The surface this binder covers is an exposed strand, the loop that follows it and a neighbouring helix, all on a META domain-containing protein from Marinigracilibium pacificum.

The target sequence: MKYTWRLNKIHMSEVNDASSFERIPNISFEKDGWFHGNTGCNIFKGKYKSEGNNLVFELLPITKKECPGRGENDLILSLGKTTNYRIENDLLILSNKEGDLLTYTTGK

The starting minibinder, 89 residues long: GKFTDEEREIFESLVKEALKDPKKYKNVKFILLVDPDALPKDPEFYSHKNILVLFRKDGKLYIKLGKKEEEISNVDDALEKLKILVEKQ

Modelled complex:
């Protein structure tokens, strides 16, 4: 699906969510197995694979300048731990066998 | 940005290497070019076993995977040292 997904929640963090960032992070998926996004500060472009409800980010290269806020590393780790996704009422929920990791919403 | 052309060239070469041989580098999920001032602010993150970090310290360039670090001098050296770091995993 070609949406820009805006970060709503980081489930591994009790204190960090979309409000922890100077600008709201987003992510977009392309049909050729590339994805791109940002942390509201640093930009990333990498490779993913998906089949059915499986979703794995295989490589996430980042030129990581120092940024205000505290959520960026939690976001990066959550992307790396992702094995599955689901879409519920315009929410993109990234998860693994232990639970939900990230919730994004449509950027519209 | 704030990174030199040399740093960017090495970074891009490391990314290209990981993409060319995904099986060999399956445990390198993140490749980060970072400001050295960031490393002590989250040492557990920058020592993560799946995070390859490229950074400059005291005028010298390094790559780090997990807790293992190698000084590098150029693109070819960086690629050779990446192979060594991955083999030690």
């Amino acid at each position: 699906m070609k949406y820009t997904w805006r970060l709503n929640k980081i489930h591994m963090s009790e204190v960090n969510d979309a409000s922890s960032f100077e600008r709201i992070p987003n992510i977009s998926f392309e049909k050729d197995g590339w994805f791109h996004g940002n942390t509201g500060c640093n930009i990333f472009k990498g490779k993913y694979k998906s089949e059915g409800n499986n979703l794995v980010f295989e490589l996430l290269p980042i030129t990581k300048k120092e940024c205000p806020g505290r959520g960026e590393n939690d976001l990066i780790l959550s992307l790396g731990k992702t094995t599955n996704y689901r879409i519920e009422n315009d929410l993109l929920i990234l998860s693994n066998k232990e639970g939900d990791l990230l919730t994004y919403t449509t950027g519209k | 940005g704030k990174f030199t052309d040399e740093e960017r060239e090495i970074f891009e070469s490391l990314v290209k290497e990981a993409l060319k041989d995904p099986k060999k580098y399956k445990n390198v999920k993140f490749i980060l070019l970072v400001d050295p001032d960031a490393l002590p602010k989250d040492p557990e993150f920058y020592s993560h076993k799946n995070i390859l970090v490229l950074f400059r310290k005291d005028g010298k360039l390094y790559i780090k995977l997990g807790k293992k670090e190698e000084e590098i001098s150029n693109v070819d050296d960086a690629l050779e040292k990446l192979k060594i770091l991955v083999e030690k995993q």

The binder's first strand pairs with the target's backbone at Leu60, Ile62 and Lys64. Its first helix lies over target Leu59 and Pro61, and its second faces target Asn73, Ile76 and Leu77. All structures and binding effects here are predicted, not measured. Each design makes one mutation in the reference, the best binder so far.

## Threonine at 32

Could threonine in place of Leu32 boost the binder's affinity? No, it is predicted to reduce binding. On the binder's pairing strand, leucine rests against target Ile62. Threonine hydrogen-bonds to that residue's backbone instead, while binder Tyr46 loses its hydrogen bond to target Lys64. The new bond apparently cannot repay the lost nonpolar contact.

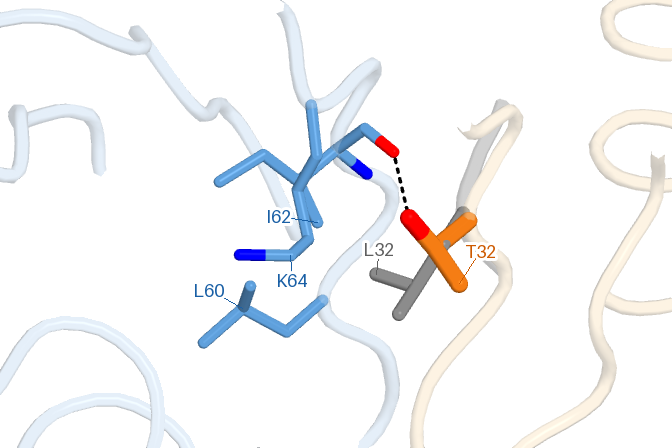
Threonine in place of Leu32 near target Leu60, Ile62 and Lys64, with the old side chain gray, the new one orange and target residues blue. In every panel, a dashed line is a polar contact in that particular model; the description keeps to bonds found in a majority of the models.

## Threonine at 46

Does threonine in place of Tyr46 improve the fit? No, predicted binding worsens sharply. From the binder's second helix, tyrosine both leans on target Lys64 and hydrogen-bonds to it. Threonine, probably too short, makes no lasting contact. Hydrogen bonds to target Gly80 and Asn73 also disappear, despite gains along the target's loop.

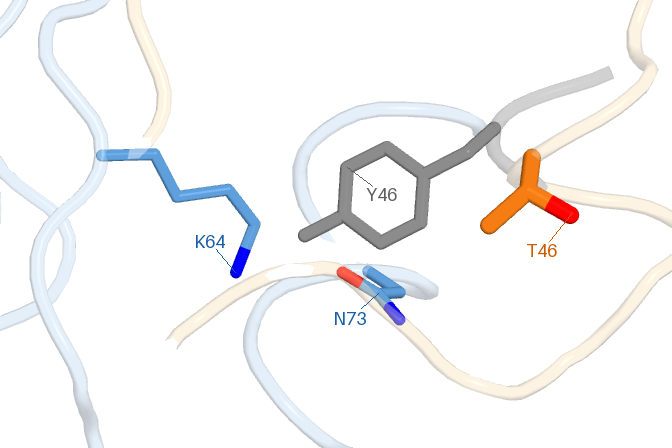
Threonine in place of Tyr46, with target Lys64 and Asn73.

## Phenylalanine at 29

Would phenylalanine in place of Lys29 make a stronger or a weaker candidate? Much weaker, the prediction says. Just before the binder's strand, lysine pairs backbones with target Leu60 and hydrogen-bonds to the backbone of target Gly80. The variant has no reliable placement, so we can only infer that a rigid ring suits this spot poorly.

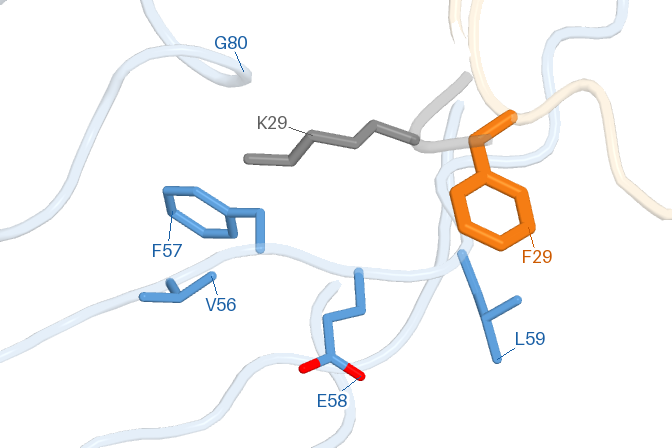
Phenylalanine in place of Lys29, with target Val56 through Leu59 and Gly80.

## Glycine at 42

Does glycine in place of Asp42 weaken or strengthen the association? It weakens it greatly in the model. This binder loop residue hydrogen-bonds to target Asn73, which glycine only grazes. The binder shifts, losing contacts at target Leu59, Thr63 and Lys64, so the aspartate may help hold it in position.

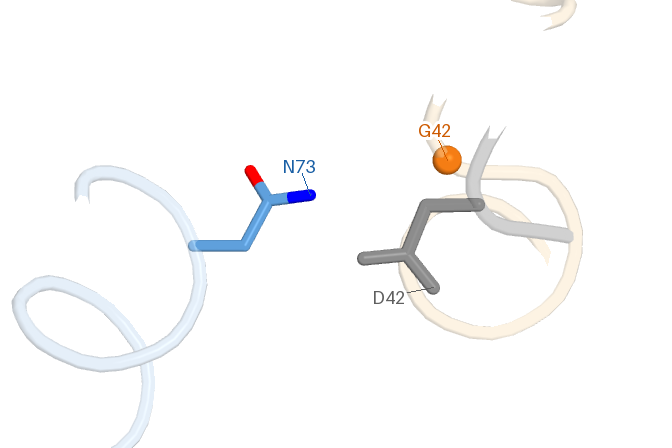
Glycine in place of Asp42, with target Asn73.

## Glutamate at 3

Does glutamate in place of Phe3 reduce binding? Yes, a large drop is predicted. From a loop near the binder's N-terminus, the ring covers target Thr63, Lys64 and Lys65. Those lysines might seem to invite an acid, yet glutamate finds no steady partner, and binder Lys41 loses its salt bridge to target Glu66. The patch seems to prefer a broad ring to an opposite charge.

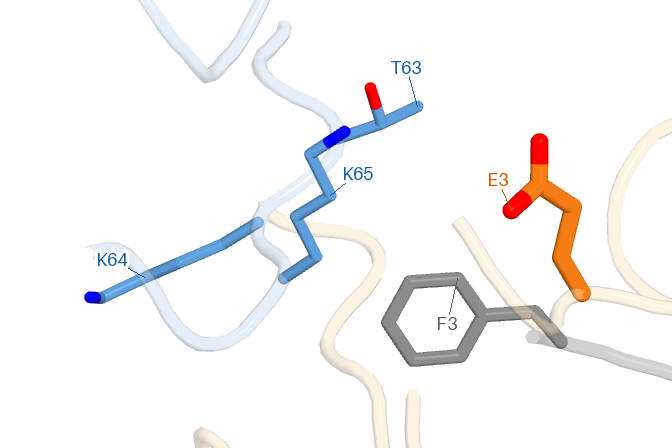
Glutamate in place of Phe3, with target Thr63, Lys64 and Lys65.

## Leucine at 30

Could leucine in place of Phe30 boost affinity? No, predicted binding falls steeply. This binder strand residue bridges Leu60 on the target's strand and Ile76 and Gly80 on its helix. With leucine, the complex cannot be modelled with confidence. Being nonpolar is perhaps insufficient without the ring's reach.

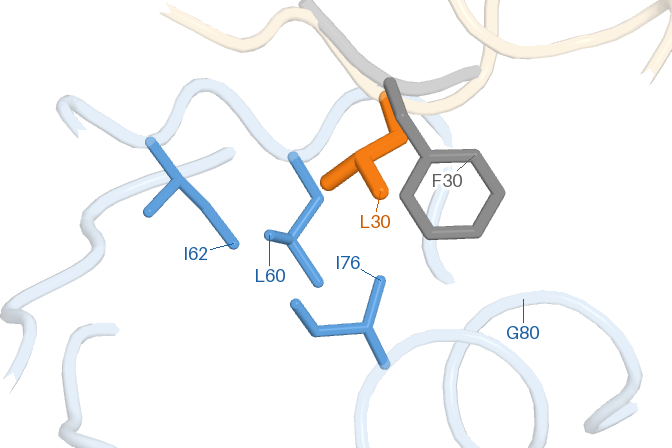
Leucine in place of Phe30, laid onto the reference pose, with target Leu60, Ile62, Ile76 and Gly80.

## Tyrosine at 32

Does tyrosine in place of Leu32 improve complementarity? No, computed binding is far worse. The binder gives up leucine's hold on target Ile62, and tyrosine merely brushes target Ile76. Like threonine, it brings a hydroxyl to a greasy patch, which may be the shared problem.

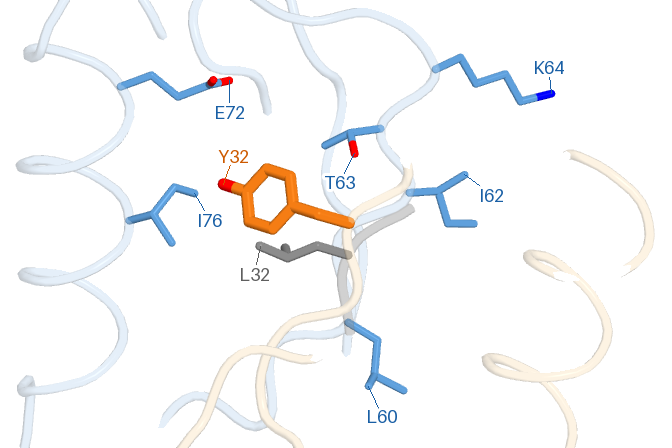
Tyrosine in place of Leu32, with target residues including Ile62, Lys64 and Ile76.

## Tryptophan at 3

Would tryptophan in place of Phe3 make a stronger or a weaker candidate? Much stronger, by prediction, and it becomes the reference. Tryptophan keeps target Thr63 but not phenylalanine's contacts with Lys64 and Lys65. Binder His48 gains target Leu77, while binder Tyr46 stops leaning on Lys64. These contacts do not explain so large a gain, though a broader ring may cover Thr63 better.

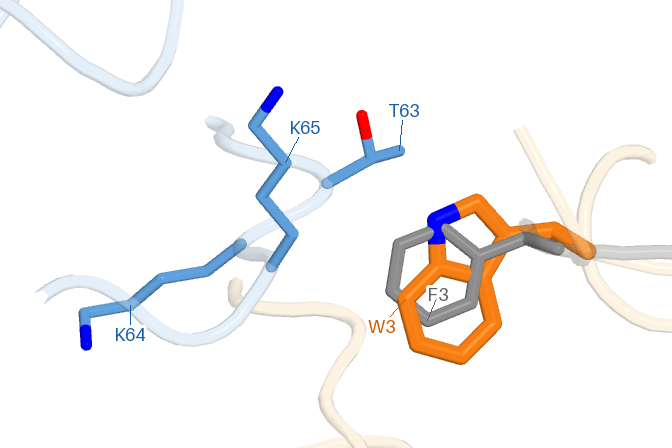
Tryptophan in place of Phe3, with target Thr63, Lys64 and Lys65.

## Lysine at 42

Does lysine in place of Asp42 weaken or strengthen the association? It is predicted to weaken it greatly. The binder loop's hydrogen bond to target Asn73 dwindles to a passing touch, and contacts with target Trp34 and Leu77 go. Nearby target Arg70 may repel lysine, but glycine also fares badly, so losing the aspartate itself probably matters.

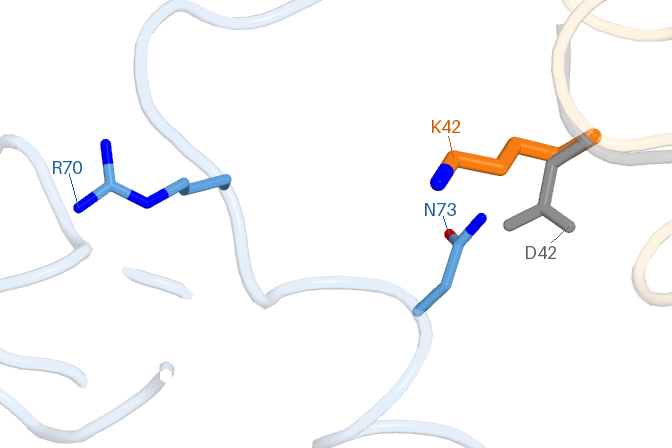
Lysine in place of Asp42, with target Arg70 and Asn73.

## Tyrosine at 30

Does tyrosine in place of Phe30 reduce binding? No, predicted binding holds about level, and the reference stays. The ring keeps target Leu60, Ile76 and Gly80, and adds contact with Leu77 and a hydrogen bond to its backbone. Binder Lys29 loses its bond to Gly80, and binder Ile31 leaves target Pro61. Gains and losses seem to cancel.

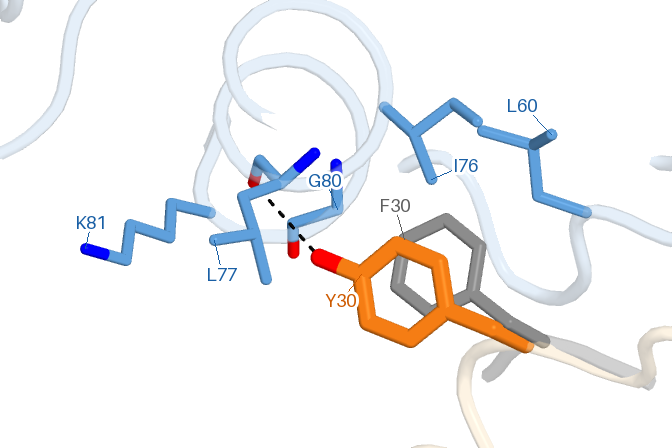
Tyrosine in place of Phe30, with target Leu60, Ile76, Leu77, Gly80 and Lys81.

## Tyrosine at 45

Could tyrosine in place of Phe45 boost affinity? No, it is expected to cut binding severely. From the binder's second helix, phenylalanine nestles against target Asn73, Ile76 and Leu77. Adding just a hydroxyl leaves no trustworthy pose, perhaps because this site offers it neither room nor a partner.

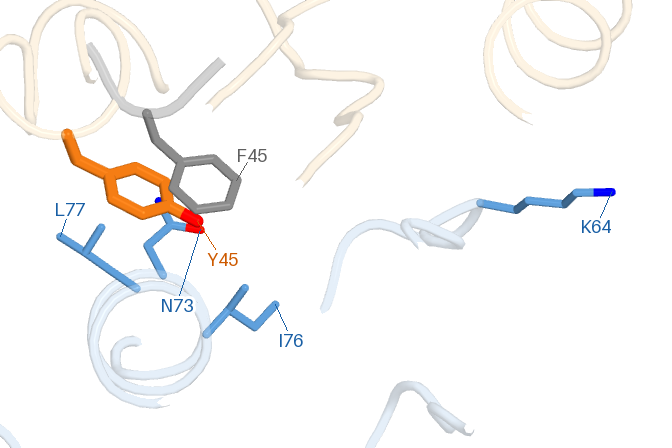
Tyrosine in place of Phe45, with target Lys64, Asn73, Ile76 and Leu77.

## Asparagine at 45

Does asparagine in place of Phe45 improve the fit? No, modelled binding worsens greatly. The binder docks differently, with asparagine hydrogen-bonded to target Glu66 instead of resting on the target's helix. Together with tyrosine, this suggests the position needs a wholly nonpolar side chain.

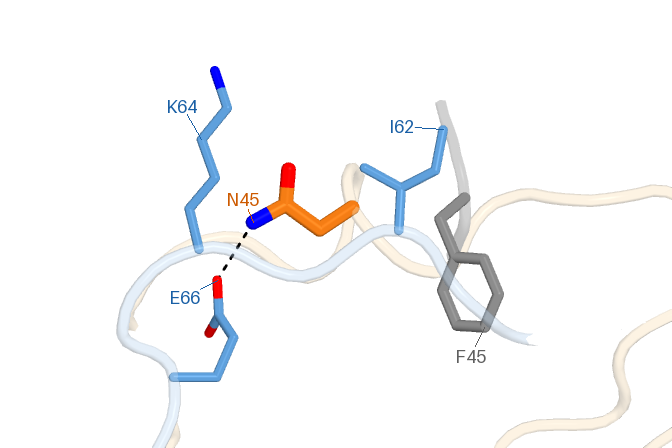
Asparagine in place of Phe45, with the old binder laid onto the new pose, near target Ile62, Lys64 and Glu66.

## Leucine at 15

Would leucine in place of Val15 make a stronger or a weaker candidate? Weaker, the model suggests. On the binder's first helix, valine touches target Pro61, and leucine reaches Leu59 as well. But binder Leu19 loses target Trp34, and binder Ile31 loses Pro61. The extra bulk may displace its neighbours.

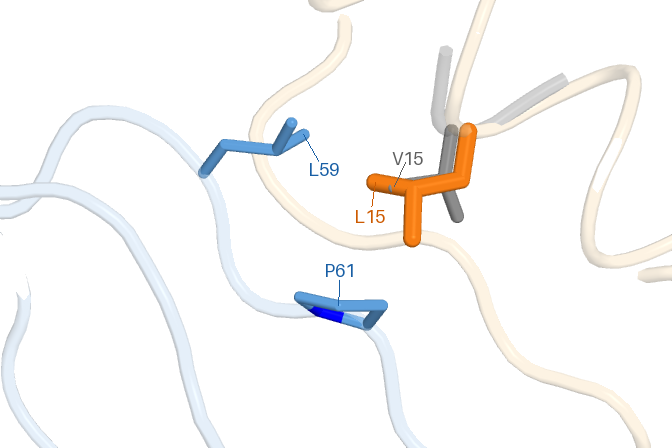
Leucine in place of Val15, with target Leu59 and Pro61.

## Glutamate at 18

Does glutamate in place of Ala18 weaken or strengthen the association? It weakens it sharply in the prediction. On the same binder helix, alanine's methyl sits against target Leu59. The variant has no dependable pose, plausibly because a larger, charged group is forced against that leucine, near target Glu58.

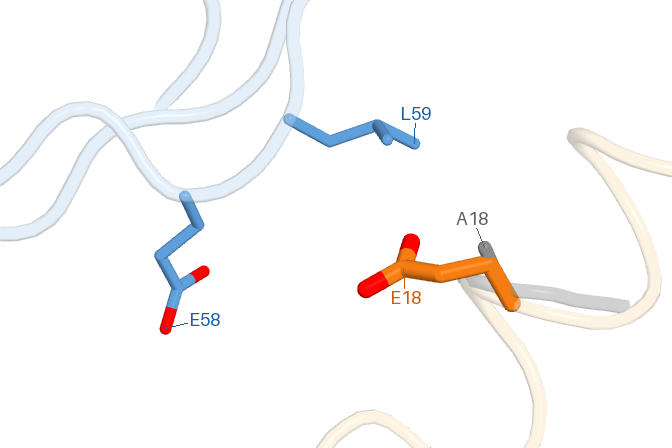
Glutamate in place of Ala18, laid onto the reference pose, with target Glu58 and Leu59.

## Isoleucine at 29

Does isoleucine in place of Lys29 reduce binding? Yes, heavily, by prediction. The binder's lysine bonds to the backbones of target Leu60 and Gly80 and lies against Gly80. Isoleucine, like phenylalanine, leaves the docking uncertain. The Tyr30 design loses the Gly80 bond without predicted harm, so lysine's slender, flexible shape may matter too.

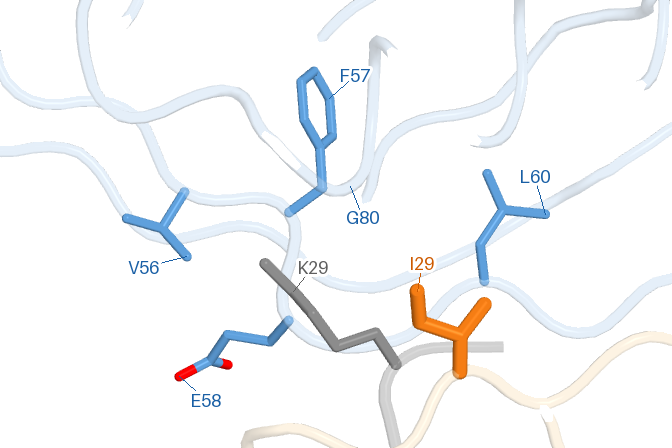
Isoleucine in place of Lys29, laid onto the reference pose, with target Val56 through Glu58, Leu60 and Gly80.

## Methionine at 18

Could methionine in place of Ala18 boost affinity? No, it is predicted to lower it. Methionine keeps alanine's contact with target Leu59 but adds no partner, and binder Lys29 loses its bond to target Gly80. The cost is milder than glutamate's, suggesting that bulk is unwelcome here and charged bulk more so.

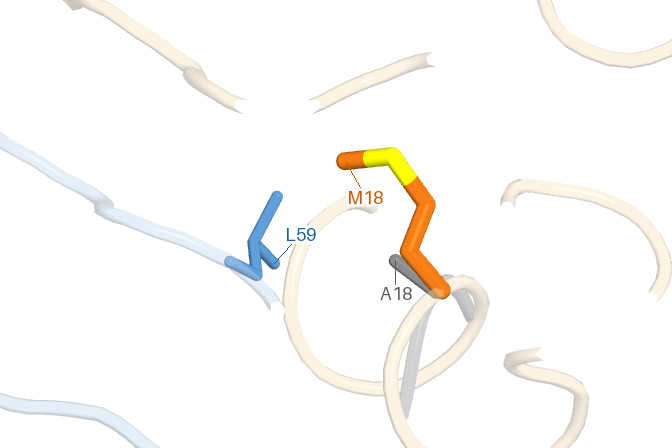
Methionine in place of Ala18, with target Leu59.

## Tyrosine at 34

Does tyrosine in place of Val34 improve complementarity? No, predicted binding worsens greatly. On the binder's strand, valine sits against target Lys64, whereas tyrosine only skims Lys64 and Glu66. Binder Trp3 and Asp35 gain contacts with the target's loop, but binder Ile31 loses target Pro61. A compact side chain seems to fit better.

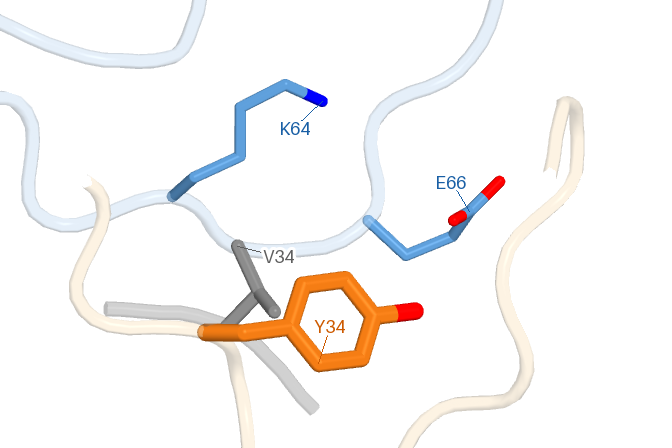
Tyrosine in place of Val34, with target Lys64 and Glu66.

## Isoleucine at 11

Would isoleucine in place of Phe11 make a stronger or a weaker candidate? Far weaker, as modelled. From the binder's first helix, the ring spans target Pro61, Ile62 and Thr63, and isoleucine holds none of them. Binder Trp3, Lys29 and Ile31 also lose contacts, so the ring probably supports much of the surrounding interface.

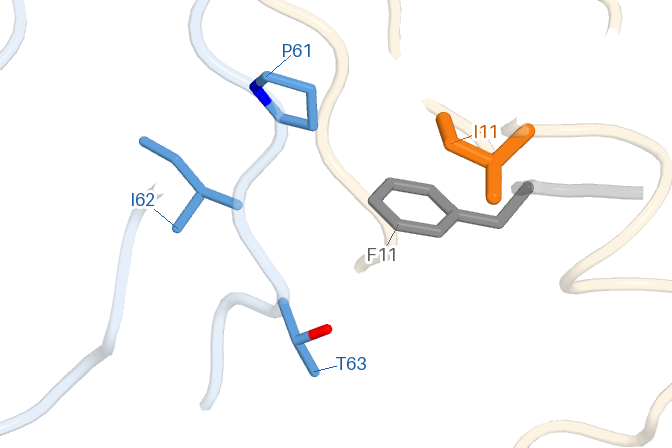
Isoleucine in place of Phe11, with target Pro61, Ile62 and Thr63.

## Phenylalanine at 32

Does phenylalanine in place of Leu32 weaken or strengthen the association? It is predicted to strengthen it, and this design becomes the reference. The ring keeps leucine's contact with target Ile62 and extends to Lys64 and Ile76. Binder Trp3 and Phe45 also gain Lys64. The contrast with tyrosine points to the hydroxyl as the trouble, although that design lacks Trp3.

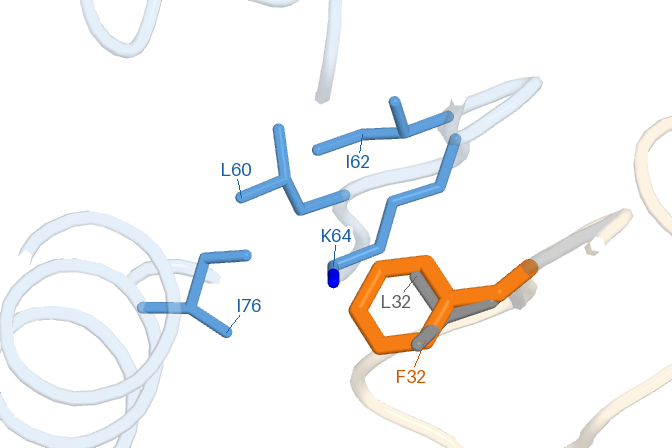
Phenylalanine in place of Leu32, with target Leu60, Ile62, Lys64 and Ile76.

## What the target wants

The best design carries tryptophan in place of Phe3 and phenylalanine in place of Leu32. Its interface is confidently modelled, and its predicted binding is far better than the starting binder's.

Its sequence: GKWTDEEREIFESLVKEALKDPKKYKNVKFIFLVDPDALPKDPEFYSHKNILVLFRKDGKLYIKLGKKEEEISNVDDALEKLKILVEKQ

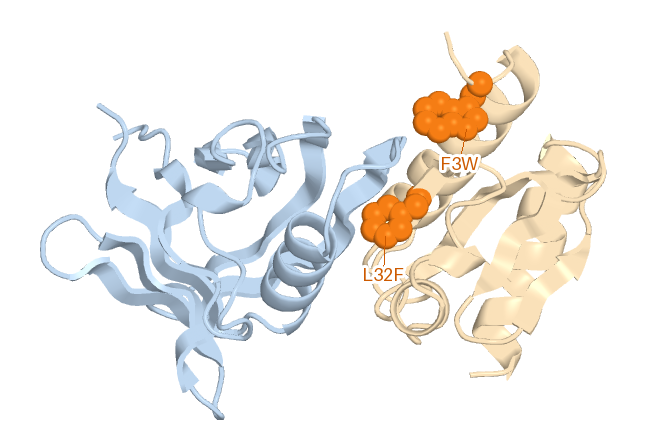
The final complex, with the target pale blue, the binder pale orange and the mutated side chains as orange spheres.

The predictions favor a paired strand surrounded by aromatic rings. On the binder, that means tryptophan at 3 over target Thr63 to Lys65, phenylalanine at 11 across Pro61 to Thr63, and phenylalanine at 32 and 45 against Ile76 and its neighbours. Binder position 30 takes phenylalanine or tyrosine.

They also favor keeping the binder's polar anchors: Lys29 beside target Gly80, Tyr46 bonded to target Lys64, and Asp42 bonded to target Asn73 and, in the final model, salt-bridged to Arg70. Binder positions 15, 18 and 34 do best small and nonpolar.

What they disfavor on the binder is a polar group at 32 or 45, an acid at 3 or 18, extra bulk at the small positions, and trading an interface ring for a shorter side chain.